Engineer: A tryptophan sits on a helix at the binding site of our target, a DUF309 domain-containing protein from Paracoccaceae.

The target sequence is MSPSPACWASYGEVLAREYSDTGYWRSHRLLTDAYCGQHSIGEDRRARQSLWIHMAALILHFEDGAGNETIVDFLRRAAKSRHGFDWLEMPEASLSVRLDEVHAAPDAAAHHAAVAQYARAVFDAWAVHHAAFRGLIEEVGA

The starting minibinder is MTEEERAMLEFMIDDMKFMAREFKRRYKKASKSGDPEDRKVLKKMESEFKKLAKRFRKMIKRFEAYDEV

In silico complex, binder last:
């Protein structure tokens, strides 16, 4: 499912919770990484770069167990790298992953659990490209 | 404030700025494509992010005051 105006509105409501309450902060990066995997914004270099570095961040999170400090540092360095960020076709599985449970979460604990499940689903949907994203990680150094 | 919290705060500030720019970019595209419903939703989202930025700046001030006590 491609991003729709309604999907953007739901994401905005989730962000409003995170930006208004420090108890929600720790999942914000993970949510952002995963959302980029569903909502590629074009084929220009900026859009391709955003997709690549955030999908690589999911690998660092789920496979390497990296924390926010490490991943944020990686994102900044990867954004400045000379990597080509080739265009990648969005997997059909990623289109079917839904933000609904994150949006419906009634408190911070439920939010964090829902974000983890949402991000895992997006991570799994992009499995066909995990080797490429790992290559970016190796090129930049995490 | 811990280093993890500081890193997350900086990320959230940068992400808010990125999202605001992204909504403006998409609005300009929608204006050229002629789909008025998409333009309405994107304009509304930009407005909501401005409101969000105000709330976030208030929360940062309170968070910084707490951290310095």
């Amino acid at each position: 499912m491609s991003p729709s105006p309604a999907c953007w509105a739901s994401y905005g409501e989730v962000l409003a919770r995170e930006y208004s309450d420090t108890g929600y902060w720790r999942s914000h990066r993970l949510l952002t990484d995963a959302y980029c995997g569903q909502h590629s914004i074009g084929e220009d270099r900026r859009a391709r770069q955003s997709l690549w570095i955030h999908m690589a961040a999911l690998i660092l999170h789920f496979e390497d167990g990296a924390g926010n400090e490490t991943i944020v540092d990686f994102l900044r360095r990867a954004a400045k790298s000379r990597h080509g960020f080739d265009w990648l076709e969005m997997p059909e599985a990623s289109l079917s992953v839904r933000l609904d449970e994150v949006h419906a979460a009634p408190d911070a604990a439920a939010h964090h659990a829902a974000v983890a499940q949402y991000a895992r689903a997006v991570f799994d949907a992009w499995a066909v490209h995990h080797a490429a994203f790992r290559g970016l990680i190796e090129e930049v150094g995490a | 404030m811990t280093e993890e919290e500081r890193a997350m705060l900086e990320f959230m500030i940068d992400d808010m700025k990125f999202m605001a720019r992204e909504f403006k970019r998409r609005y300009k595209k929608a204006s050229k494509s002629g789909d008025p419903e998409d333009r309405k939703v994107l304009k509304k989202m930009e407005s909501e992010f401005k409101k969000l930025a105000k709330r976030f700046r208030k929360m940062i001030k309170r968070f910084e005051a707490y951290d310095e006590v």

How do they meet?

Analyst: That tryptophan is target Trp25, and both binder helices touch it. All structures and binding effects here are computed, not measured.

Engineer: What does the binder mutant D15A/M16L/F23I/F56I do?

Analyst: It scores below the start, with no reliable pose. Alanine cannot make Asp15's hydrogen bonds to target His28 and Thr32. Met16 and Phe56 also rest on target Tyr19, while Phe23 grazes target Trp8, so blame is hard to assign.

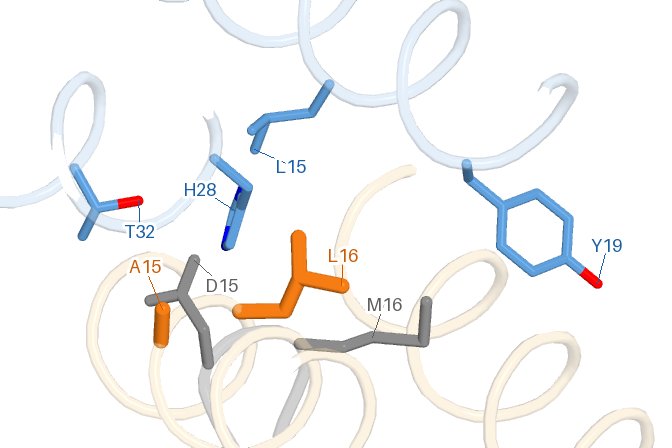
D15A and M16L near target Tyr19, His28 and Thr32, with old side chains gray, new ones orange and target residues blue. Here and below, any dashes link polar atoms that lie close in one sampled model; a bond that most other predictions lack is treated as absent in the text.

Engineer: And A7E/R25E/R26F/F56N?

Analyst: Predicted binding is reduced, and the placement is uncertain. Binder Ala7 lies against target Glu69, where glutamate might be repelled. Asparagine also removes the Phe56 ring from target Tyr19 and Trp25.

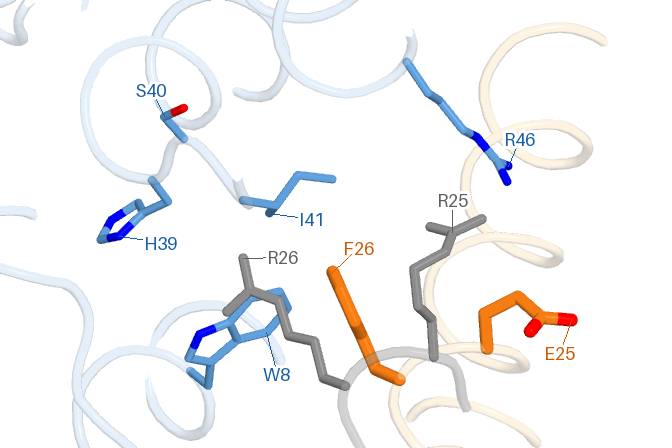
R26F and R25E, overlaid on the earlier pose, near target Trp8 and Arg46.

Engineer: What about F23G/R26Y?

Analyst: The pair is predicted to be tolerated, and the start remains the running best. Like Arg26, binder Tyr26 touches target Trp8, adding contact with Pro3 and Pro5 and a hydrogen bond to Pro3's backbone. Position 23 only brushes that tryptophan either way, which may make its ring dispensable.

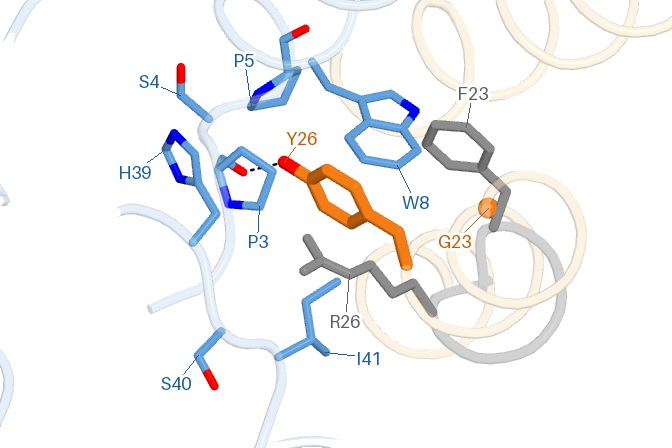
R26Y and F23G beside target Pro3, Pro5 and Trp8.

Engineer: How does E4D/R26L fare?

Analyst: Predicted binding is essentially unchanged, so neither swap is kept. The shorter binder Asp4 retains hydrogen bonds to the backbone of target Asn68 and Glu69 and adds one to Asn68's side chain. Leu26 takes over arginine's contact with target Trp8.

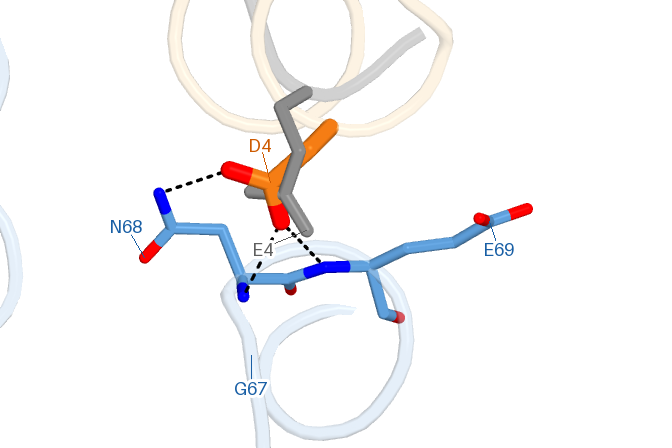
E4D beside target Gly67, Asn68 and Glu69.

Engineer: Take M8Q/M12F/M19L/F56M.

Analyst: It scores far below the running best and has no dependable pose. Binder Met8 and Met12 fit against target Trp25 and His28, Met19 against target Trp8 and Tyr11, and Phe56 against target Tyr19. Polar glutamine or rigid phenylalanine may disturb this packing, but no swap is isolated.

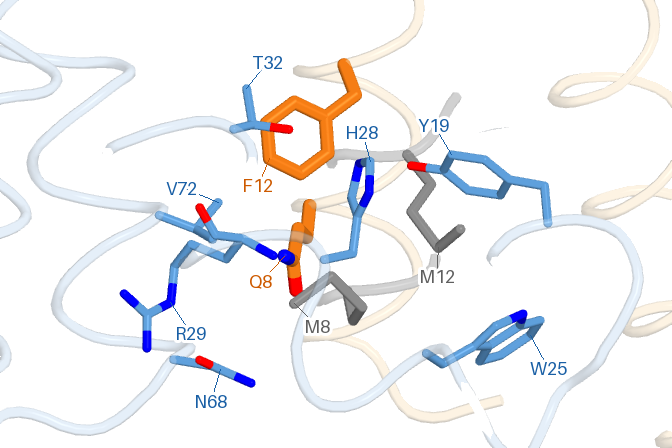
M8Q and M12F among target Tyr19, Trp25, His28 and Asn68.

Engineer: What happens with E4Q/L9I?

Analyst: These are predicted to weaken binding sharply, leaving the pose unresolved. Neutral glutamine may hold the backbone of target Asn68 and Glu69 less well than Glu4, and isoleucine's early branch may fit target Trp25 less well than Leu9. Either could contribute.

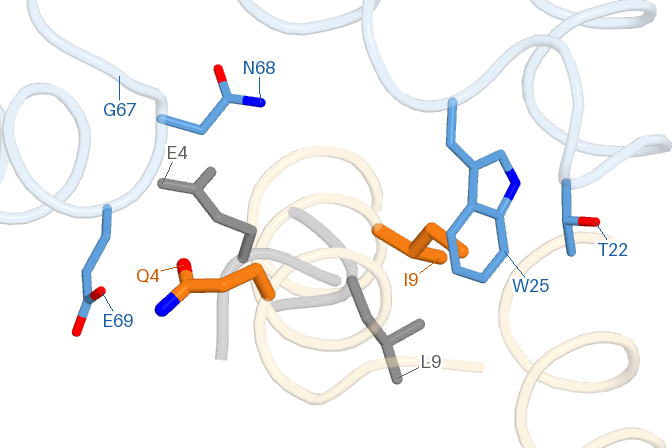
E4Q and L9I, superimposed on the earlier pose, near target Trp25, Asn68 and Glu69.

Engineer: And F11L/R25N?

Analyst: That is predicted to be damaging, with no trustworthy pose. Binder Phe11 fills a pocket among target His28, Arg29, Thr32, Val72 and Leu75, whereas binder Arg25 has no stable partner. Leucine may be too small for the pocket.

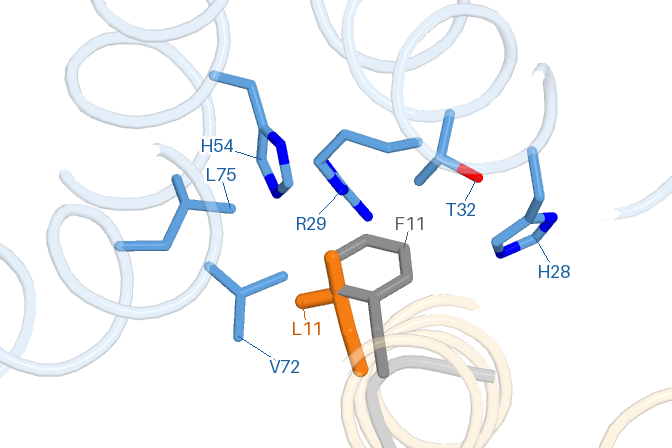
F11L among target His28, Arg29, Thr32, Val72 and Leu75.

Engineer: How about F11I/F56D?

Analyst: It scores below the running best, and its docking is unclear. Isoleucine may underfill the same pocket, while aspartate replaces a ring with a charge beside target Tyr19 and Trp25.

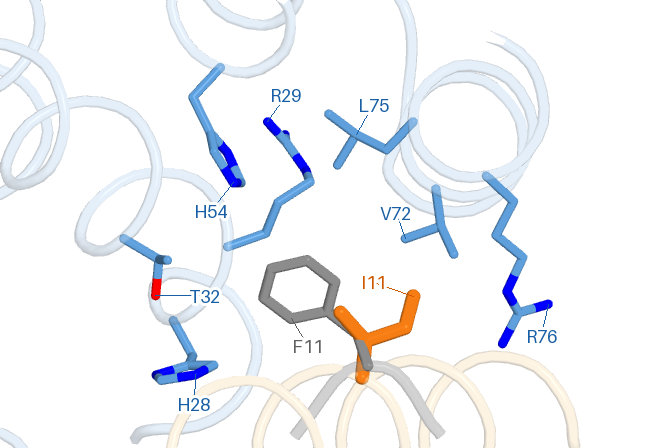
F11I, laid over the earlier pose, near target His28, Thr32 and Val72.

Engineer: What comes of E3R/F18W/R25K/F56Y?

Analyst: Predicted binding is reduced, without a settled pose. Arginine removes a like-charge pairing with target Glu69, binder positions 18 and 25 start with little contact, and tyrosine preserves the ring at 56. The old contacts offer no clear explanation.

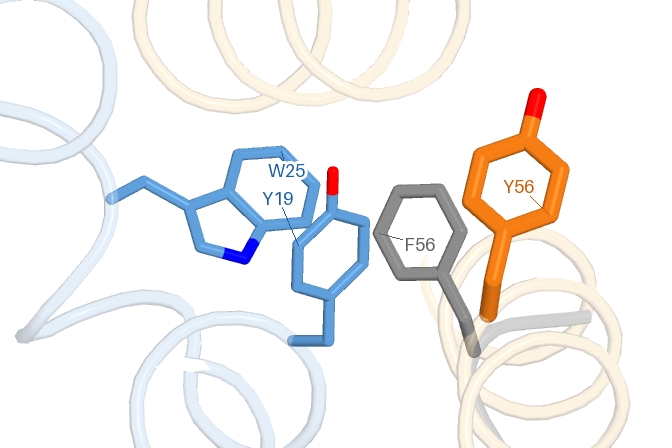
F56Y, placed on the earlier pose, beside target Tyr19 and Trp25.

Engineer: Where does E4D/D15N land?

Analyst: It scores above the start and becomes the running best. Binder Asp4 hydrogen-bonds to the backbone and side chain of target Asn68. Asn15 keeps aspartate's bonds to target His28 and Thr32 and now nestles against the histidine. A neutral amide may be easier to bury, though D15N never appears alone.

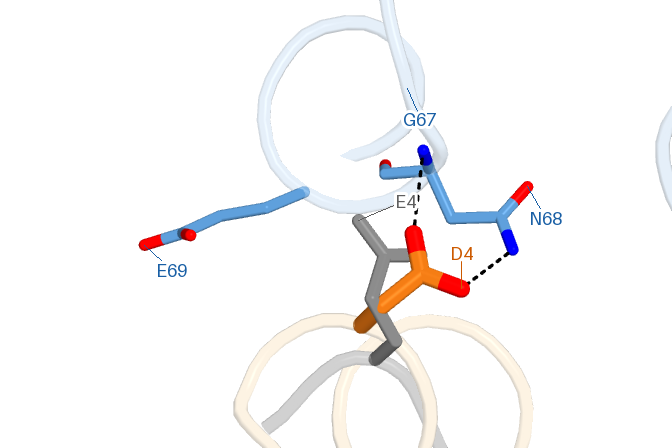
E4D next to target Asn68 and Glu69.

Engineer: On that background, R26L/K44R?

Analyst: They are predicted to strengthen binding, and both carry forward. Binder Leu26 keeps target Trp8 but loses arginine's contact with Pro3, and Phe18 now reaches that tryptophan too. Position 44 has no lasting contact either way, and Asp4 loses its bonds to target Asn68, so the contacts explain little of the gain.

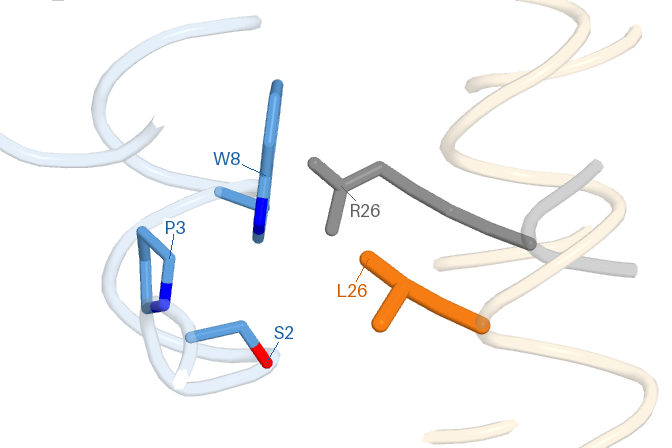
R26L near target Ser2, Pro3 and Trp8.

Engineer: What of D4V/F18E/L52A/F56L?

Analyst: Predicted binding is greatly reduced, and no convincing pose emerges. Binder Leu52 and Phe56 both shrink where they cover target Tyr19, glutamate replaces the ring against target Trp8, and valine removes the acid at 4. Lost hydrophobic contact is a plausible cause.

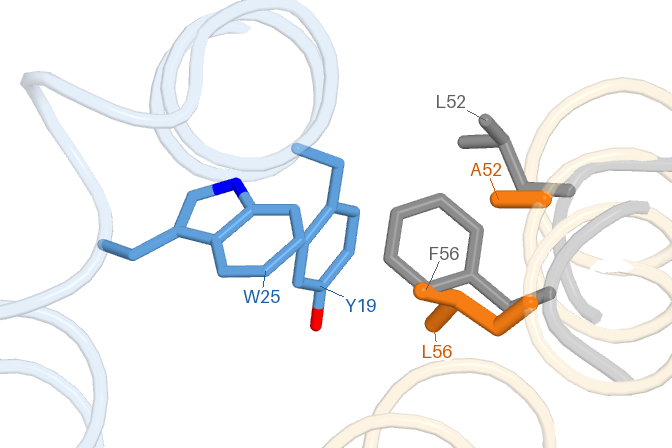
F56L and L52A, mapped onto the earlier pose, by target Tyr19 and Trp25.

Engineer: And M8L/E48L?

Analyst: This mutant is predicted to be advantageous and is the new running best. The pose shifts, and binder Leu8 touches target Trp25, His28 and Asn68, where methionine had come to touch only Asn68. Glu48 had no steady partner, but Leu48 lies across target Trp8, Ala9, Gly12 and Glu13, a largely nonpolar patch that probably suits it. Asp4 also regains its bonds to target Asn68.

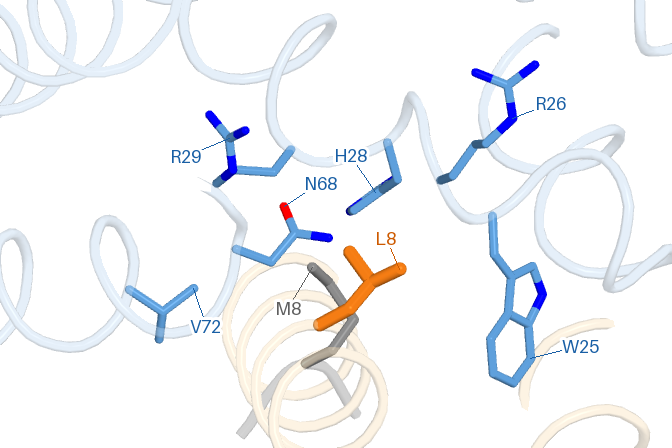
M8L among target Trp25, His28 and Asn68.

Engineer: Does E3R/M45L change anything?

Analyst: It scores level with the running best, which stays. Binder Arg3 turns a like-charge encounter with target Glu69 into a salt bridge, and Leu45 adds target Pro5 to methionine's Trp8 contact. Contacts lost elsewhere may offset these.

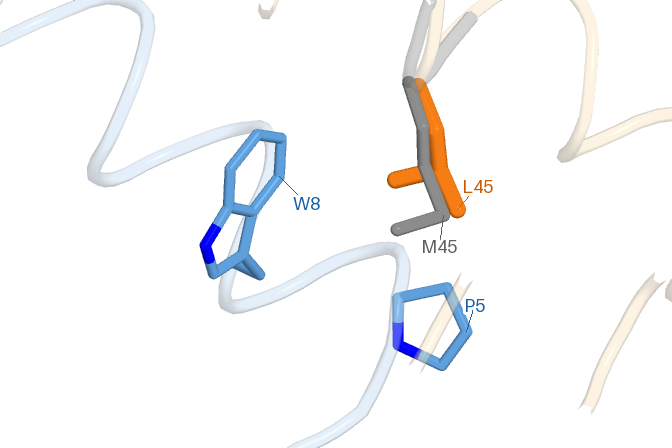
M45L beside target Pro5 and Trp8.

Engineer: How does M19F/M45L/R55Q/R62A compare?

Analyst: It is predicted to weaken binding. Binder Phe19 adds contact with target Gly12 but loses the backbone hydrogen bond to target Trp8, and Leu45 moves from that tryptophan to Ala9. Replacing Arg55 and Arg62 removes hydrogen bonds to the backbone of target Ala16 and Ser20. These lost bonds may outweigh the new packing.

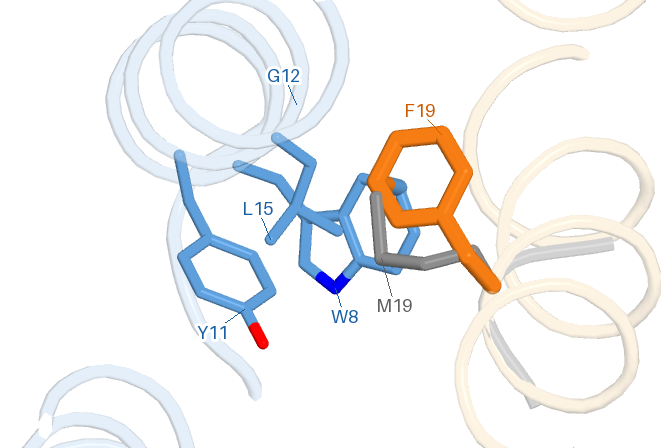
M19F among target Trp8, Tyr11, Gly12 and Leu15.

Engineer: What about F11Y/M16A/V41T/M59I?

Analyst: Predicted binding is improved, and all four join the running best. Binder Tyr11 keeps most of phenylalanine's pocket contacts and adds a hydrogen bond to target Asp33. The pose shifts, and Ala16 still touches target Tyr19, now also bonding to it through the binder backbone. Thr41 gives up target Pro5, and Ile59 leaves target Tyr19 and Trp25. The new hydrogen bonds may help, but the swaps share the credit.

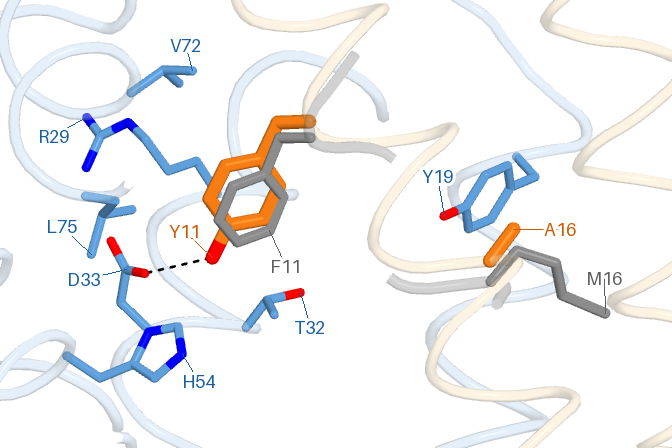
F11Y and M16A near target Tyr19, Thr32 and Asp33.

Engineer: And D14E/L52K?

Analyst: It scores below the running best and is dropped. Binder Asp14 forms a salt bridge with target Arg76, which the longer glutamate hardly reaches into contact with. Lys52 still lies on target Tyr19 but brings charge to a hydrophobic contact. Either could be costly.

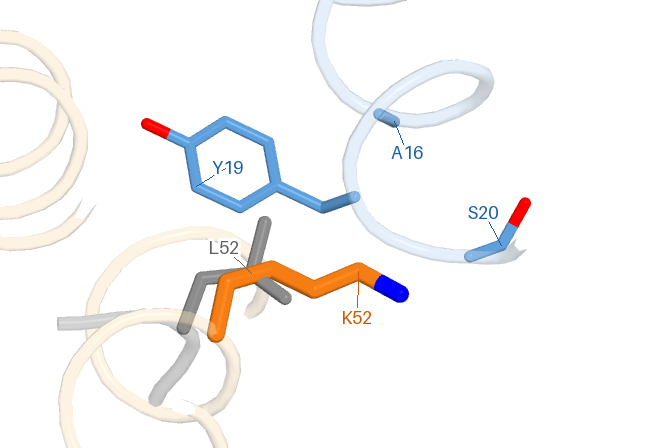
L52K near target Ala16, Tyr19 and Ser20.

Engineer: Which design comes out best overall?

Analyst: The one combining E4D/D15N, R26L/K44R, M8L/E48L and F11Y/M16A/V41T/M59I. It scores far above the start, with a confidently predicted interface.

Its sequence is MTEDERALLEYMIDNAKFMAREFKRLYKKASKSGDPEDRKTLKRMESLFKKLAKRFRKIIKRFEAYDEV

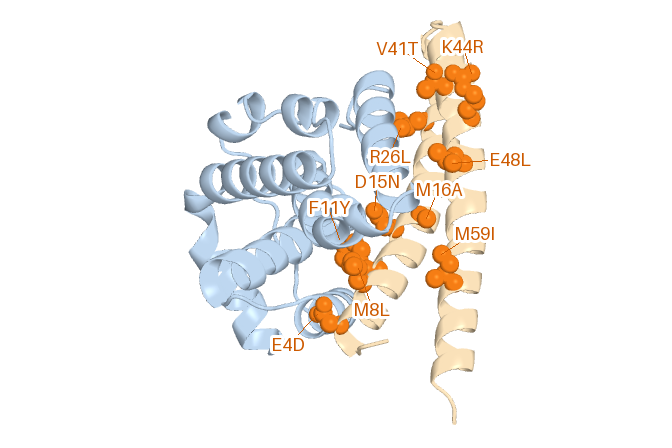
The final complex, with the target pale blue, the binder pale orange and side chains that differ from the start as orange spheres.

Engineer: So what does this target want from a binder?

Analyst: The predictions favor an aromatic at binder position 11, filling the pocket around target His28 and Val72, with tyrosine also reaching Asp33. They favor hydrophobic cover for the target's rings: binder Leu8, Leu9, Met12 and Phe56 on Trp25; Met12, Ala16, Phe49, Leu52 and Phe56 on Tyr19; and Phe18, Met19 and Leu26 on Trp8. Binder Leu48 comes with a gain, although its contacts do not persist in the final model.

The favored polar anchors are binder Asp4 at target Asn68, binder Asn15 at target His28 and Thr32, and binder Asp14 at target Arg76.

The predictions argue against aliphatic replacements at 11, losing hydrogen bonding at 15, removing the acid at 4, and shrinking or charging 52. Every mutant that replaces Phe56 also scores lower. Since swaps always come in groups, each single-position preference remains an inference.